A binder for this site on the Gll0070 protein from Gloeobacterales had to satisfy two kinds of chemistry at once. Greasy side chains lay among charged ones on the target's strands, while the neighboring loops offered proline rings, small polar groups and bare backbone. The problem was to cover the nonpolar surface without leaving the polar groups cut off from water and unpartnered. All structures and binding outcomes here were computer predictions, and none was measured.

Target sequence: MIPSLTLNFSGGSVAVALPAAAVRSLDAEMQTLLEHLRAASAQTGKKTPRPSSEYRYSGEVFLEVFCNPNLWPSPFAARVLVTLKTSQVRLSVEVDLNQLREDIQVFLQAV

Starting binder, a helical minibinder of 70 residues: SALSREELIALLRRYFEDRERGFPGDAGAMAEYNQEWLELMSDEQLEAERARMLERLPGIHTVEDLERAL

Backbone model:
Amino acid sequence: MIPSLTLNFSGGSVAVALPAAAVRSLDAEMQTLLEHLRAASAQTGKKTPRPSSEYRYSGEVFLEVFCNPNLWPSPFAARVLVTLKTSQVRLSVEVDLNQLREDIQVFLQAV
Amino acid sequence: SALSREELIALLRRYFEDRERGFPGDAGAMAEYNQEWLELMSDEQLEAERARMLERLPGIHTVEDLERAL
């Protein structure tokens, strides 16, 4: 049985079955994003642009997670855009970064 | 057939407008904010963003290509 990642957001939740390796890669990308947001938040003076964050997984489902860290004043305010696609369904939702990181940890603790 | 810096910024601005369309904010304000931070990027940073875009959407050279692909 492939475990499910449950993504929680303001209007509800979605559960998607993903291999643990795919979720570990997502976790790593979200950690890199967090480091950019922390660095930007700690910076004084001239703005330093940070690279965008894009994660993609392609399998029976397609999962994409995107964030432009330059749009967010702090890691606590940051949100990511999640796109989930199957042959029949496309879902795009905004997810708080902190919530996503919690949801990932729940998944990783269960595998 | 390299893009000028100005053309590359316009292409990436359009790309990020699409990527960020799901956020509930004011889309026009987000587009202007994207313009500001793209203008702060070095040419090297802009090319890195273009490379990430091309991983997702191969073969895109112009805004028109991008609009057709989106």

In the starting model, the binder's first helix gathered Phe16, Arg19 and Glu20 around target Phe66, and the following loop set Phe23 against a patch that included target Trp72 and Leu81. The second helix laid Trp37 and Leu40 on target Pro49. The third helix reached target Ser52, Arg56 and Glu64 with charged side chains. This was the first working design.

In the first trial, introducing tyrosine in place of Glu49 into the binder lowered its predicted affinity for the target. From the third helix, the glutamate had made hydrogen bonds to both the backbone and the side chain of target Ser52. The variant could not be placed on the target with confidence, so its new contacts were unknown. A bulky ring with a single hydroxyl was probably a poor stand-in for the two oxygens of a carboxylate.

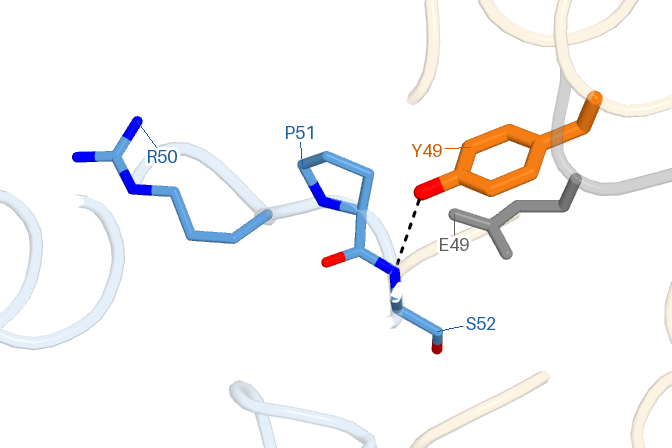
Tyrosine in place of binder Glu49 near target Arg50, Pro51 and Ser52, with the old side chain in gray, the new one in orange and the target's residues in blue. These views use one predicted model apiece and draw its polar contacts as dashes; the text counts only contacts that most of the models share.

Against the target, lysine in place of Glu49 made for a worse predicted binder. Again no reliable pose emerged. Lysine offered length and flexibility, but it reversed the charge and could only donate hydrogen bonds, whereas the glutamate had presumably been accepting them from target Ser52. The working design kept Glu49.

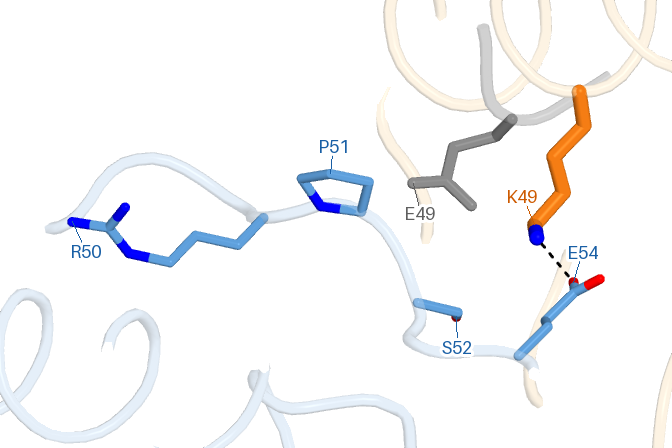
Lysine in place of binder Glu49, shown with target Arg50, Pro51, Ser52 and Glu54.

With serine in place of Pro24, the binder's predicted engagement with the target intensified greatly. The proline, in the loop after the first helix, had simply rested against target Glu94. Serine formed hydrogen bonds to target Arg79 and Glu94, and its backbone also bonded to Glu94. Proline has no amide hydrogen, so the change supplied a backbone donor as well as a hydroxyl, which likely suited these charged neighbors. Binder Trp37 also picked up contact with target Thr48. Ser24 was carried into the working design.

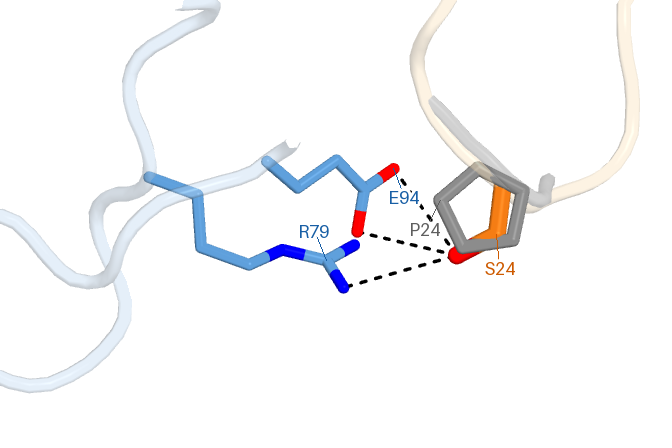
Serine in place of binder Pro24, beside target Arg79 and Glu94.

Introducing arginine in place of Glu20 and lysine in place of Leu40 sharply lowered the binder's computed affinity. Glu20 had lain against target Phe66 and Leu71 while hydrogen bonding to Asn68, and Leu40 had covered target Lys47 and Pro49. The variant had no trustworthy pose. Arginine may have fitted poorly beside Asn68, and the new lysine may have been repelled by Lys47, but the trial could not separate the two.

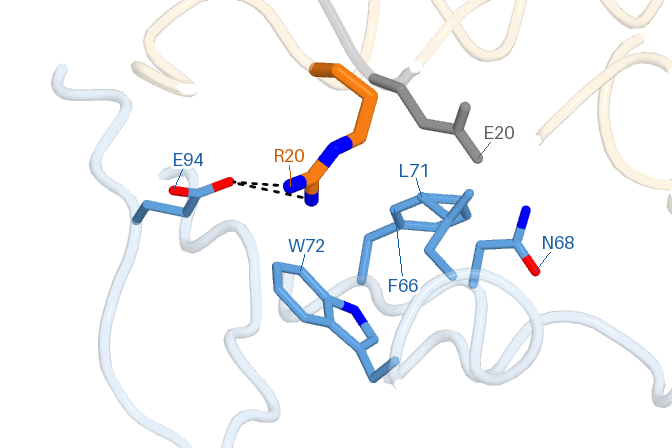
Arginine in place of binder Glu20, among target Phe66, Asn68, Leu71, Trp72 and Glu94.

Arginine in place of Tyr15, combined with lysine in place of Leu40, made for a much worse binder in the prediction. Tyr15, on the first helix, had hydrogen bonded to target Glu54, whereas the arginine found no lasting partner despite its complementary charge. Lys40 still touched target Pro49 but no longer Lys47. The salt bridges from binder Glu36 to target Lys47 and from binder Glu55 to target Arg56 disappeared. Binder Arg56 gained a bridge to target Glu54 but also approached the like charge of target Arg56. Either change could have unsettled this network, and neither was kept.

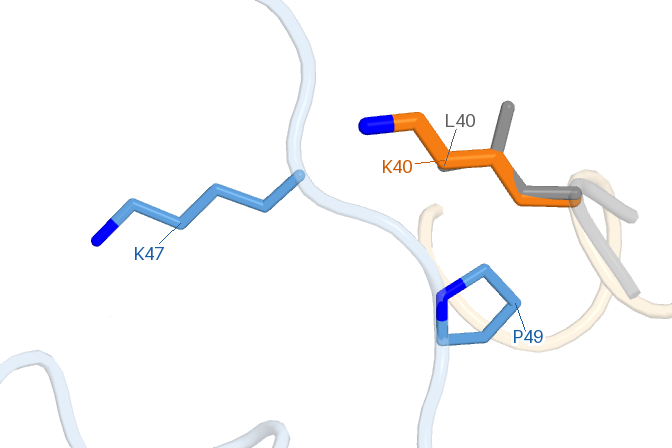
Lysine in place of binder Leu40, next to target Lys47 and Pro49.

For the variant with isoleucine in place of Arg19, modelled engagement with the target faded. In the working design, the arginine had leaned on target Phe66 and formed salt bridges with Glu54 and Glu64. Isoleucine retained only the Phe66 contact. A short, branched side chain apparently offered too little to make up for the lost bridges, and Arg19 stayed in the working design.

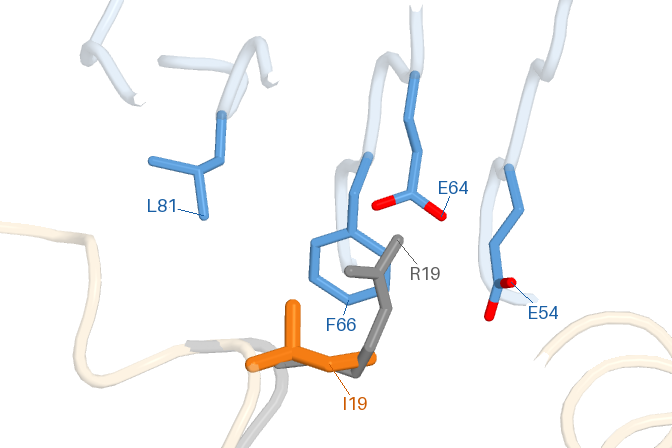
Isoleucine in place of binder Arg19, with target Glu54, Glu64, Phe66 and Leu81.

Introducing valine in place of Phe16 into the binder lowered its expected affinity by a wide margin. The phenylalanine had extended from the first helix to target Ser52 and Phe66, and without it the binding arrangement became uncertain. Since valine is also nonpolar, the result suggested that this position needed the reach or flat face of the ring as well as its greasiness.

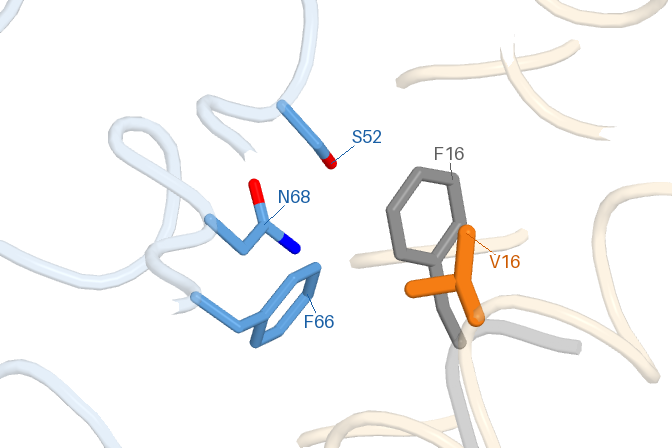
Valine in place of binder Phe16, facing target Ser52, Phe66 and Asn68.

Against the target, isoleucine in place of Arg19 together with arginine in place of Trp37 made for a far worse predicted binder. Trp37 had spread across target Lys47, Thr48, Pro49 and Asn70 and hydrogen bonded to the Asn70 backbone. No dependable structure of the complex was obtained. The isoleucine, unable to form Arg19's salt bridges, had done less harm alone, so trading the broad ring for a positive charge near target Lys47 probably added to the loss.

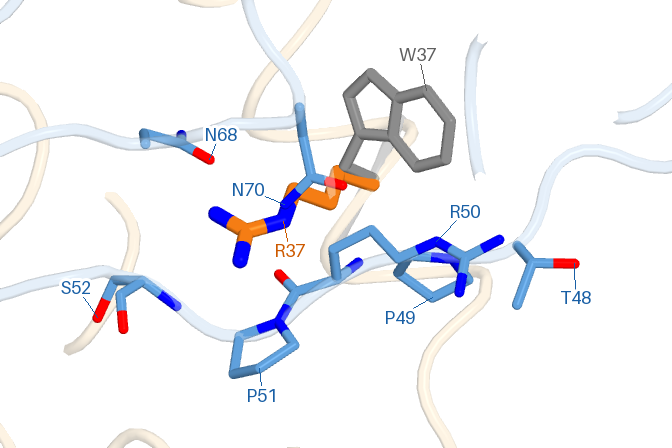
Arginine in place of binder Trp37, overlaid on the earlier design's pose, near target Thr48, Pro49, Asn68 and Asn70.

With isoleucine in place of Phe23 and glutamate in place of Trp37, computed engagement fell away steeply. Phe23 had nestled against target Phe66, Trp72, Arg79, Val80, Leu81 and Glu94, while Trp37 had covered the target loop around Pro49. The prediction did not settle on a pose. Removing both aromatic rings likely sacrificed much of the buried surface, although the share owed to each was unknown.

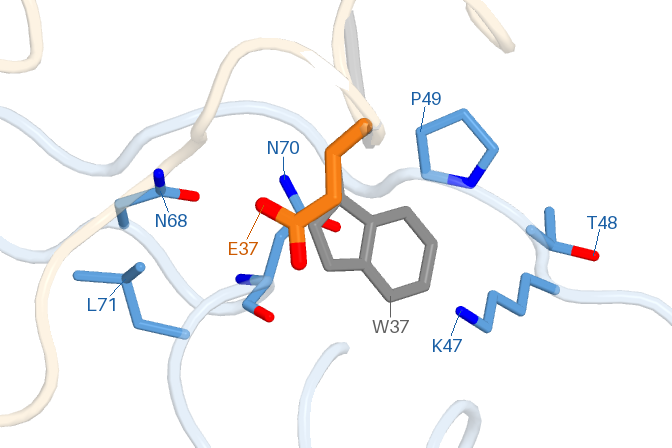
Glutamate in place of binder Trp37, overlaid on the earlier design's pose, near target Lys47, Thr48, Pro49 and Asn70.

Introducing tyrosine in place of Trp37 kept the binder's predicted affinity about where it was. Tyrosine preserved the contacts with target Lys47, Pro49 and Asn70, while giving up Thr48 and the hydrogen bond to the Asn70 backbone. This implied that an aromatic face mattered more here than that particular bond. With no clear gain, the working design retained tryptophan.

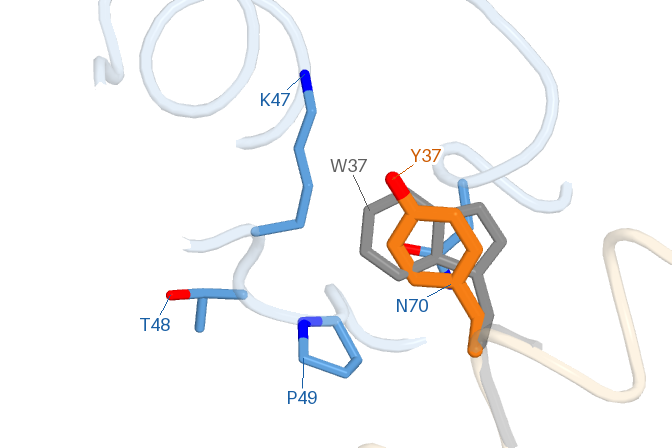
Tyrosine in place of binder Trp37, alongside target Lys47, Thr48, Pro49 and Asn70.

Lysine in place of Arg52, on the third helix, made for a better modelled binder. In the working design, the arginine had formed a salt bridge with target Glu29 and hydrogen bonds to the backbone and side chain of target Ser52. Lysine held on to the serine and lost the bridge. Its smaller tip may have fitted more easily, but the contacts did not explain the gain. Lys52 joined Ser24 in the working design.

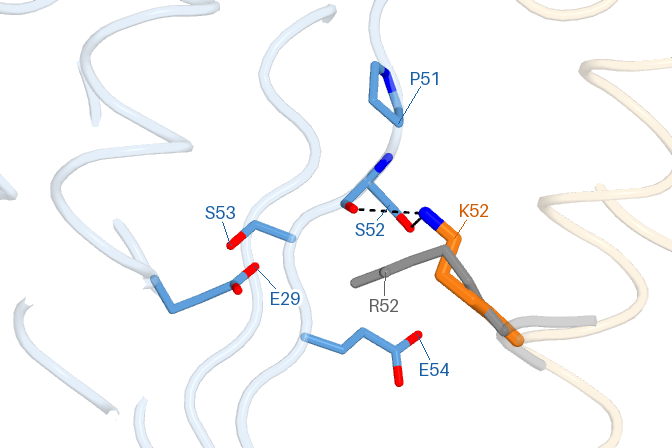
Lysine in place of binder Arg52, with target Glu29, Pro51, Ser52, Ser53 and Glu54.

The variant with lysine in place of Glu20 and aspartate in place of Arg56 was predicted to engage the target far more weakly. Binder Glu20 had bonded to target Asn68, and binder Arg56, on the third helix, had paired with target Glu64. The variant's position on the target was unresolved. Both changes reversed a charge, and the aspartate might have faced another acid, but neither could be blamed alone.

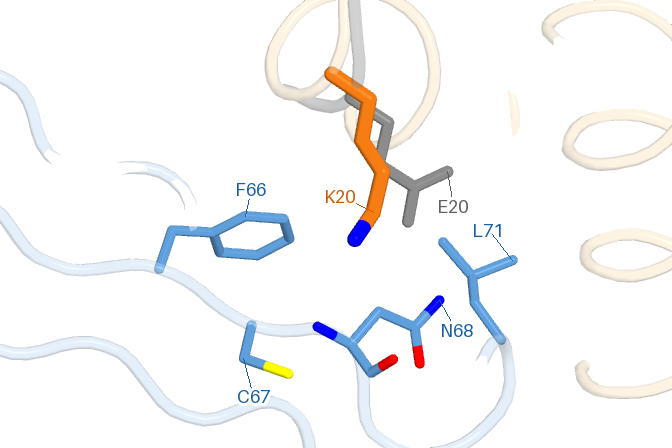
Lysine in place of binder Glu20, overlaid on the earlier design's pose, with target Phe66, Cys67, Asn68 and Leu71.

Introducing serine in place of Glu20 and alanine in place of Glu49 greatly lowered the binder's computed affinity. No convincing pose was found. Serine was probably too short to span target Phe66, Asn68 and Leu71 as the glutamate had, and the alanine side chain could not hydrogen bond to target Ser52. Losing this pair of glutamates was therefore costly even without added bulk or positive charge.

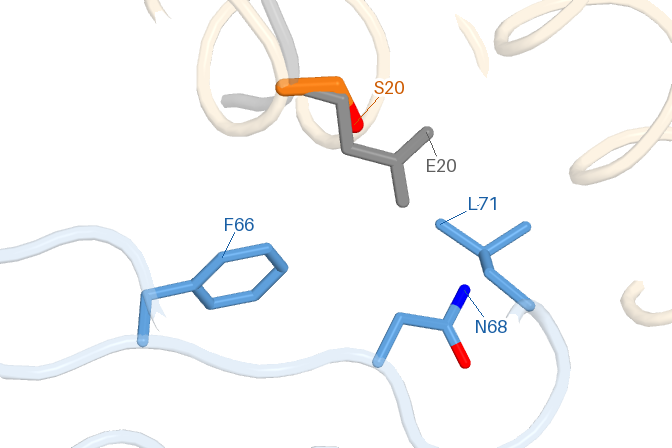
Serine in place of binder Glu20, near target Phe66, Asn68 and Leu71.

Against the target, methionine in place of Arg19 with histidine in place of Phe23 made for a better predicted binder. Methionine stayed on target Phe66 without the salt bridges to Glu54 and Glu64. Histidine lost target Val80, kept Trp72, Arg79, Leu81 and Glu94, and added a hydrogen bond to Glu94. The bond from binder Ser24 to target Arg79, absent from the preceding working design's model, reappeared, though the Arg56 residues of the two chains drew close.

A ring with polar nitrogens plausibly suited this partly charged patch. Isoleucine at position 19 had shed the same bridges and fared worse, so either unbranched methionine fitted Phe66 better or the histidine outweighed a cost there. Both changes entered the working design, with the credit undivided.

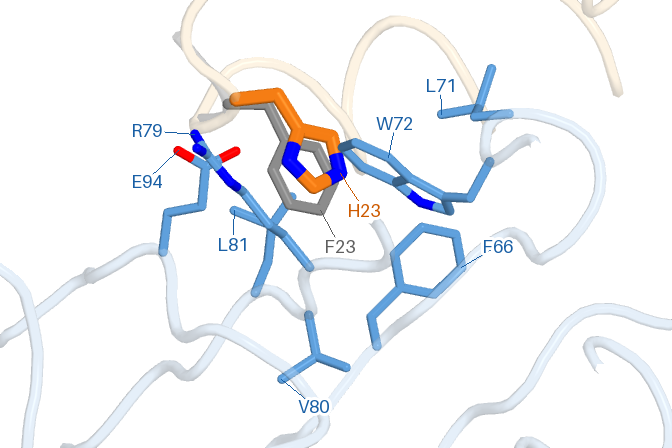
Histidine in place of binder Phe23, among target residues including Trp72, Arg79, Val80, Leu81 and Glu94.

With phenylalanine in place of His23 and tyrosine in place of Glu49, expected engagement faded markedly. The changes removed the groups that had hydrogen bonded to target Glu94 and Ser52, respectively, and left the pose in doubt. Because tyrosine at position 49 had already been harmful alone, this trial could not establish how much the histidine was worth.

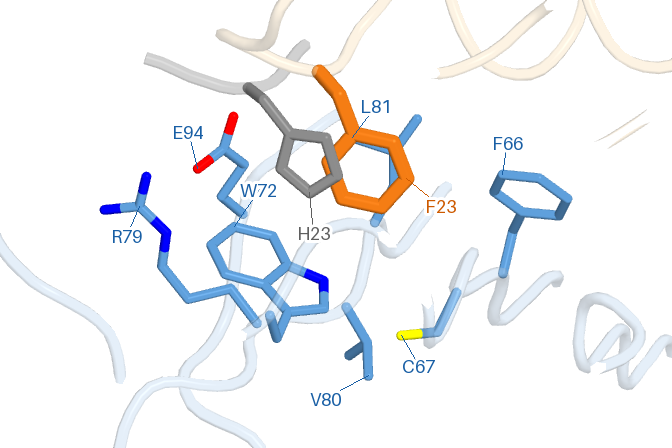
Phenylalanine in place of binder His23, with target Phe66, Trp72, Arg79, Leu81 and Glu94.

Introducing asparagine in place of Glu49 into the binder lowered its predicted affinity severely. The variant could not be positioned reliably. Asparagine can both donate and accept hydrogen bonds, but it is neutral and one carbon shorter than glutamate. The bonds to target Ser52 seemed to require reach, negative charge or both.

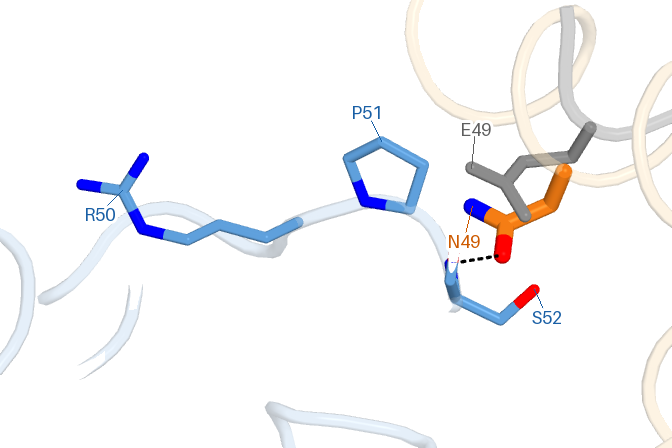
Asparagine in place of binder Glu49, beside target Arg50, Pro51 and Ser52.

Tyrosine in place of Glu20 and tyrosine in place of Trp37 together made for a much poorer computed binder. Tyr20 lay against target Phe66, Asn68, Leu71 and Leu81, with its hydrogen bond now going to the Asn68 backbone. Tyr37 kept the tryptophan's packing partners but not its bond to the target Asn70 backbone. Meanwhile, binder His23 gained target Ser92 and Val93 and lost Trp72, Arg79 and its hydrogen bond to Glu94. Since Tyr37 had been neutral in an earlier working design, the likelier cause was the large ring at position 20 displacing the histidine.

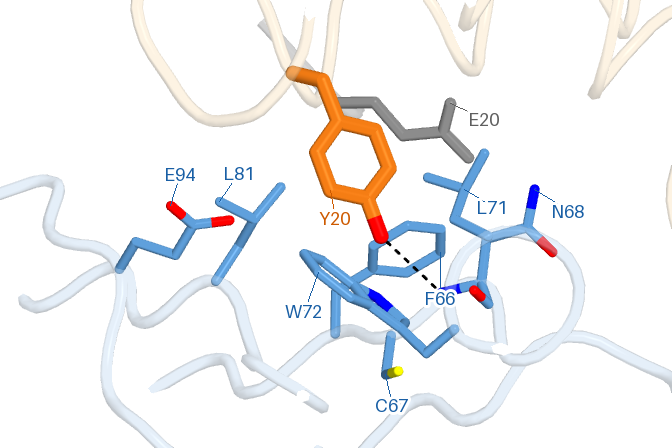
Tyrosine in place of binder Glu20, among target Phe66, Asn68, Leu71, Trp72 and Leu81.

For the variant with aspartate in place of Glu49, modelled engagement dropped steeply. Aspartate bonded to target Asn68 instead of Ser52, and the binder shifted on the target. Binder Tyr15 lost target Glu54, binder Phe16 left target Ser52 and Phe66 for Leu71, and binder Met19 reached target Trp72 and Arg79. With the charge unchanged, the result pointed to the length of glutamate as important for holding the interface in register.

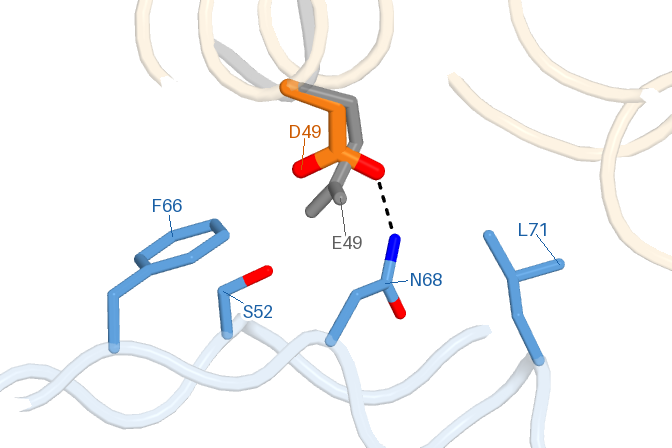
Aspartate in place of binder Glu49, with the old binder overlaid on the new pose, near target Ser52, Phe66, Asn68 and Leu71.

Introducing serine in place of Lys52 into the binder greatly lowered its expected affinity. The lysine's hydrogen bonds to target Ser52 were lost, and the new serine only grazed target Glu54. Binder Arg56 also parted from target Arg56, ending both their packing and their like-charge encounter. Arginine and lysine had each reached the target's serine from this position, so the small side chain probably fell short. The working design kept Lys52.

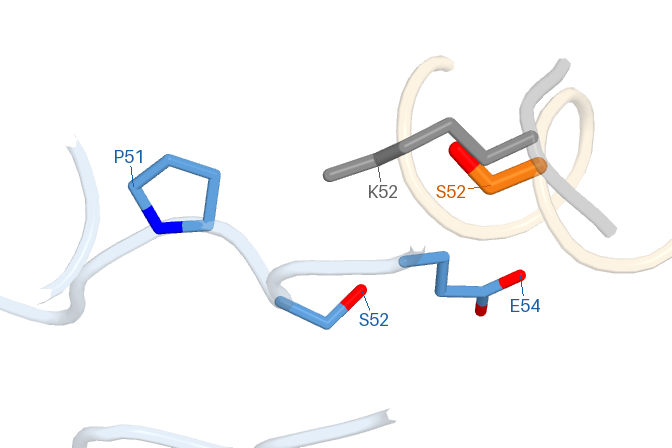
Serine in place of binder Lys52, shown with target Pro51, Ser52 and Glu54.

The best design overall carried methionine in place of Arg19, histidine in place of Phe23, serine in place of Pro24 and lysine in place of Arg52. It was predicted to bind far better than the starting design, and its interface was modelled with confidence.

Final binder sequence: SALSREELIALLRRYFEDMERGHSGDAGAMAEYNQEWLELMSDEQLEAERAKMLERLPGIHTVEDLERAL

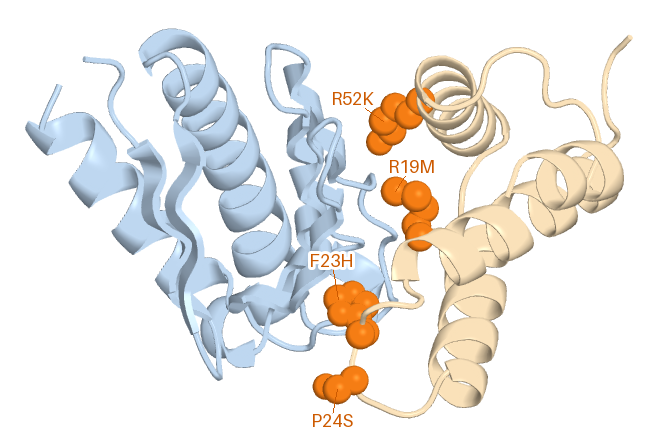
The whole final complex, with the target in pale blue, the binder in pale orange and the side chains that differ from the start as orange spheres.

Taken together, the predictions favored a binder that held target Ser52 with long polar side chains: glutamate at position 49, where every replacement tried did worse, and lysine at 52. Around target Phe66, they favored phenylalanine at binder position 16 and glutamate at 20, although the latter was only ever changed alongside another residue. The target loop around Pro49 suited an aromatic ring at binder position 37, either tryptophan or tyrosine. Near target Arg79 and Glu94, the preference was for hydrogen bonding from the binder's loop, most clearly through serine at 24, and also through histidine at 23 when paired with methionine at 19. Binder Tyr15 and Leu40 seemed worth keeping, on the evidence of combined changes alone.

The predictions argued against shortening the side chains at binder positions 16, 49 and 52, and against isoleucine at 19. Combinations that put positive charge at 15, 20 or 40, either charge at 37, an acid at 56 or a bulky ring at 20 also fared badly. Salt bridges alone were a poor guide, since two of the improvements gave some up. What this site appeared to reward was aromatic cover for its nonpolar patches, with polar groups of the proper reach around them.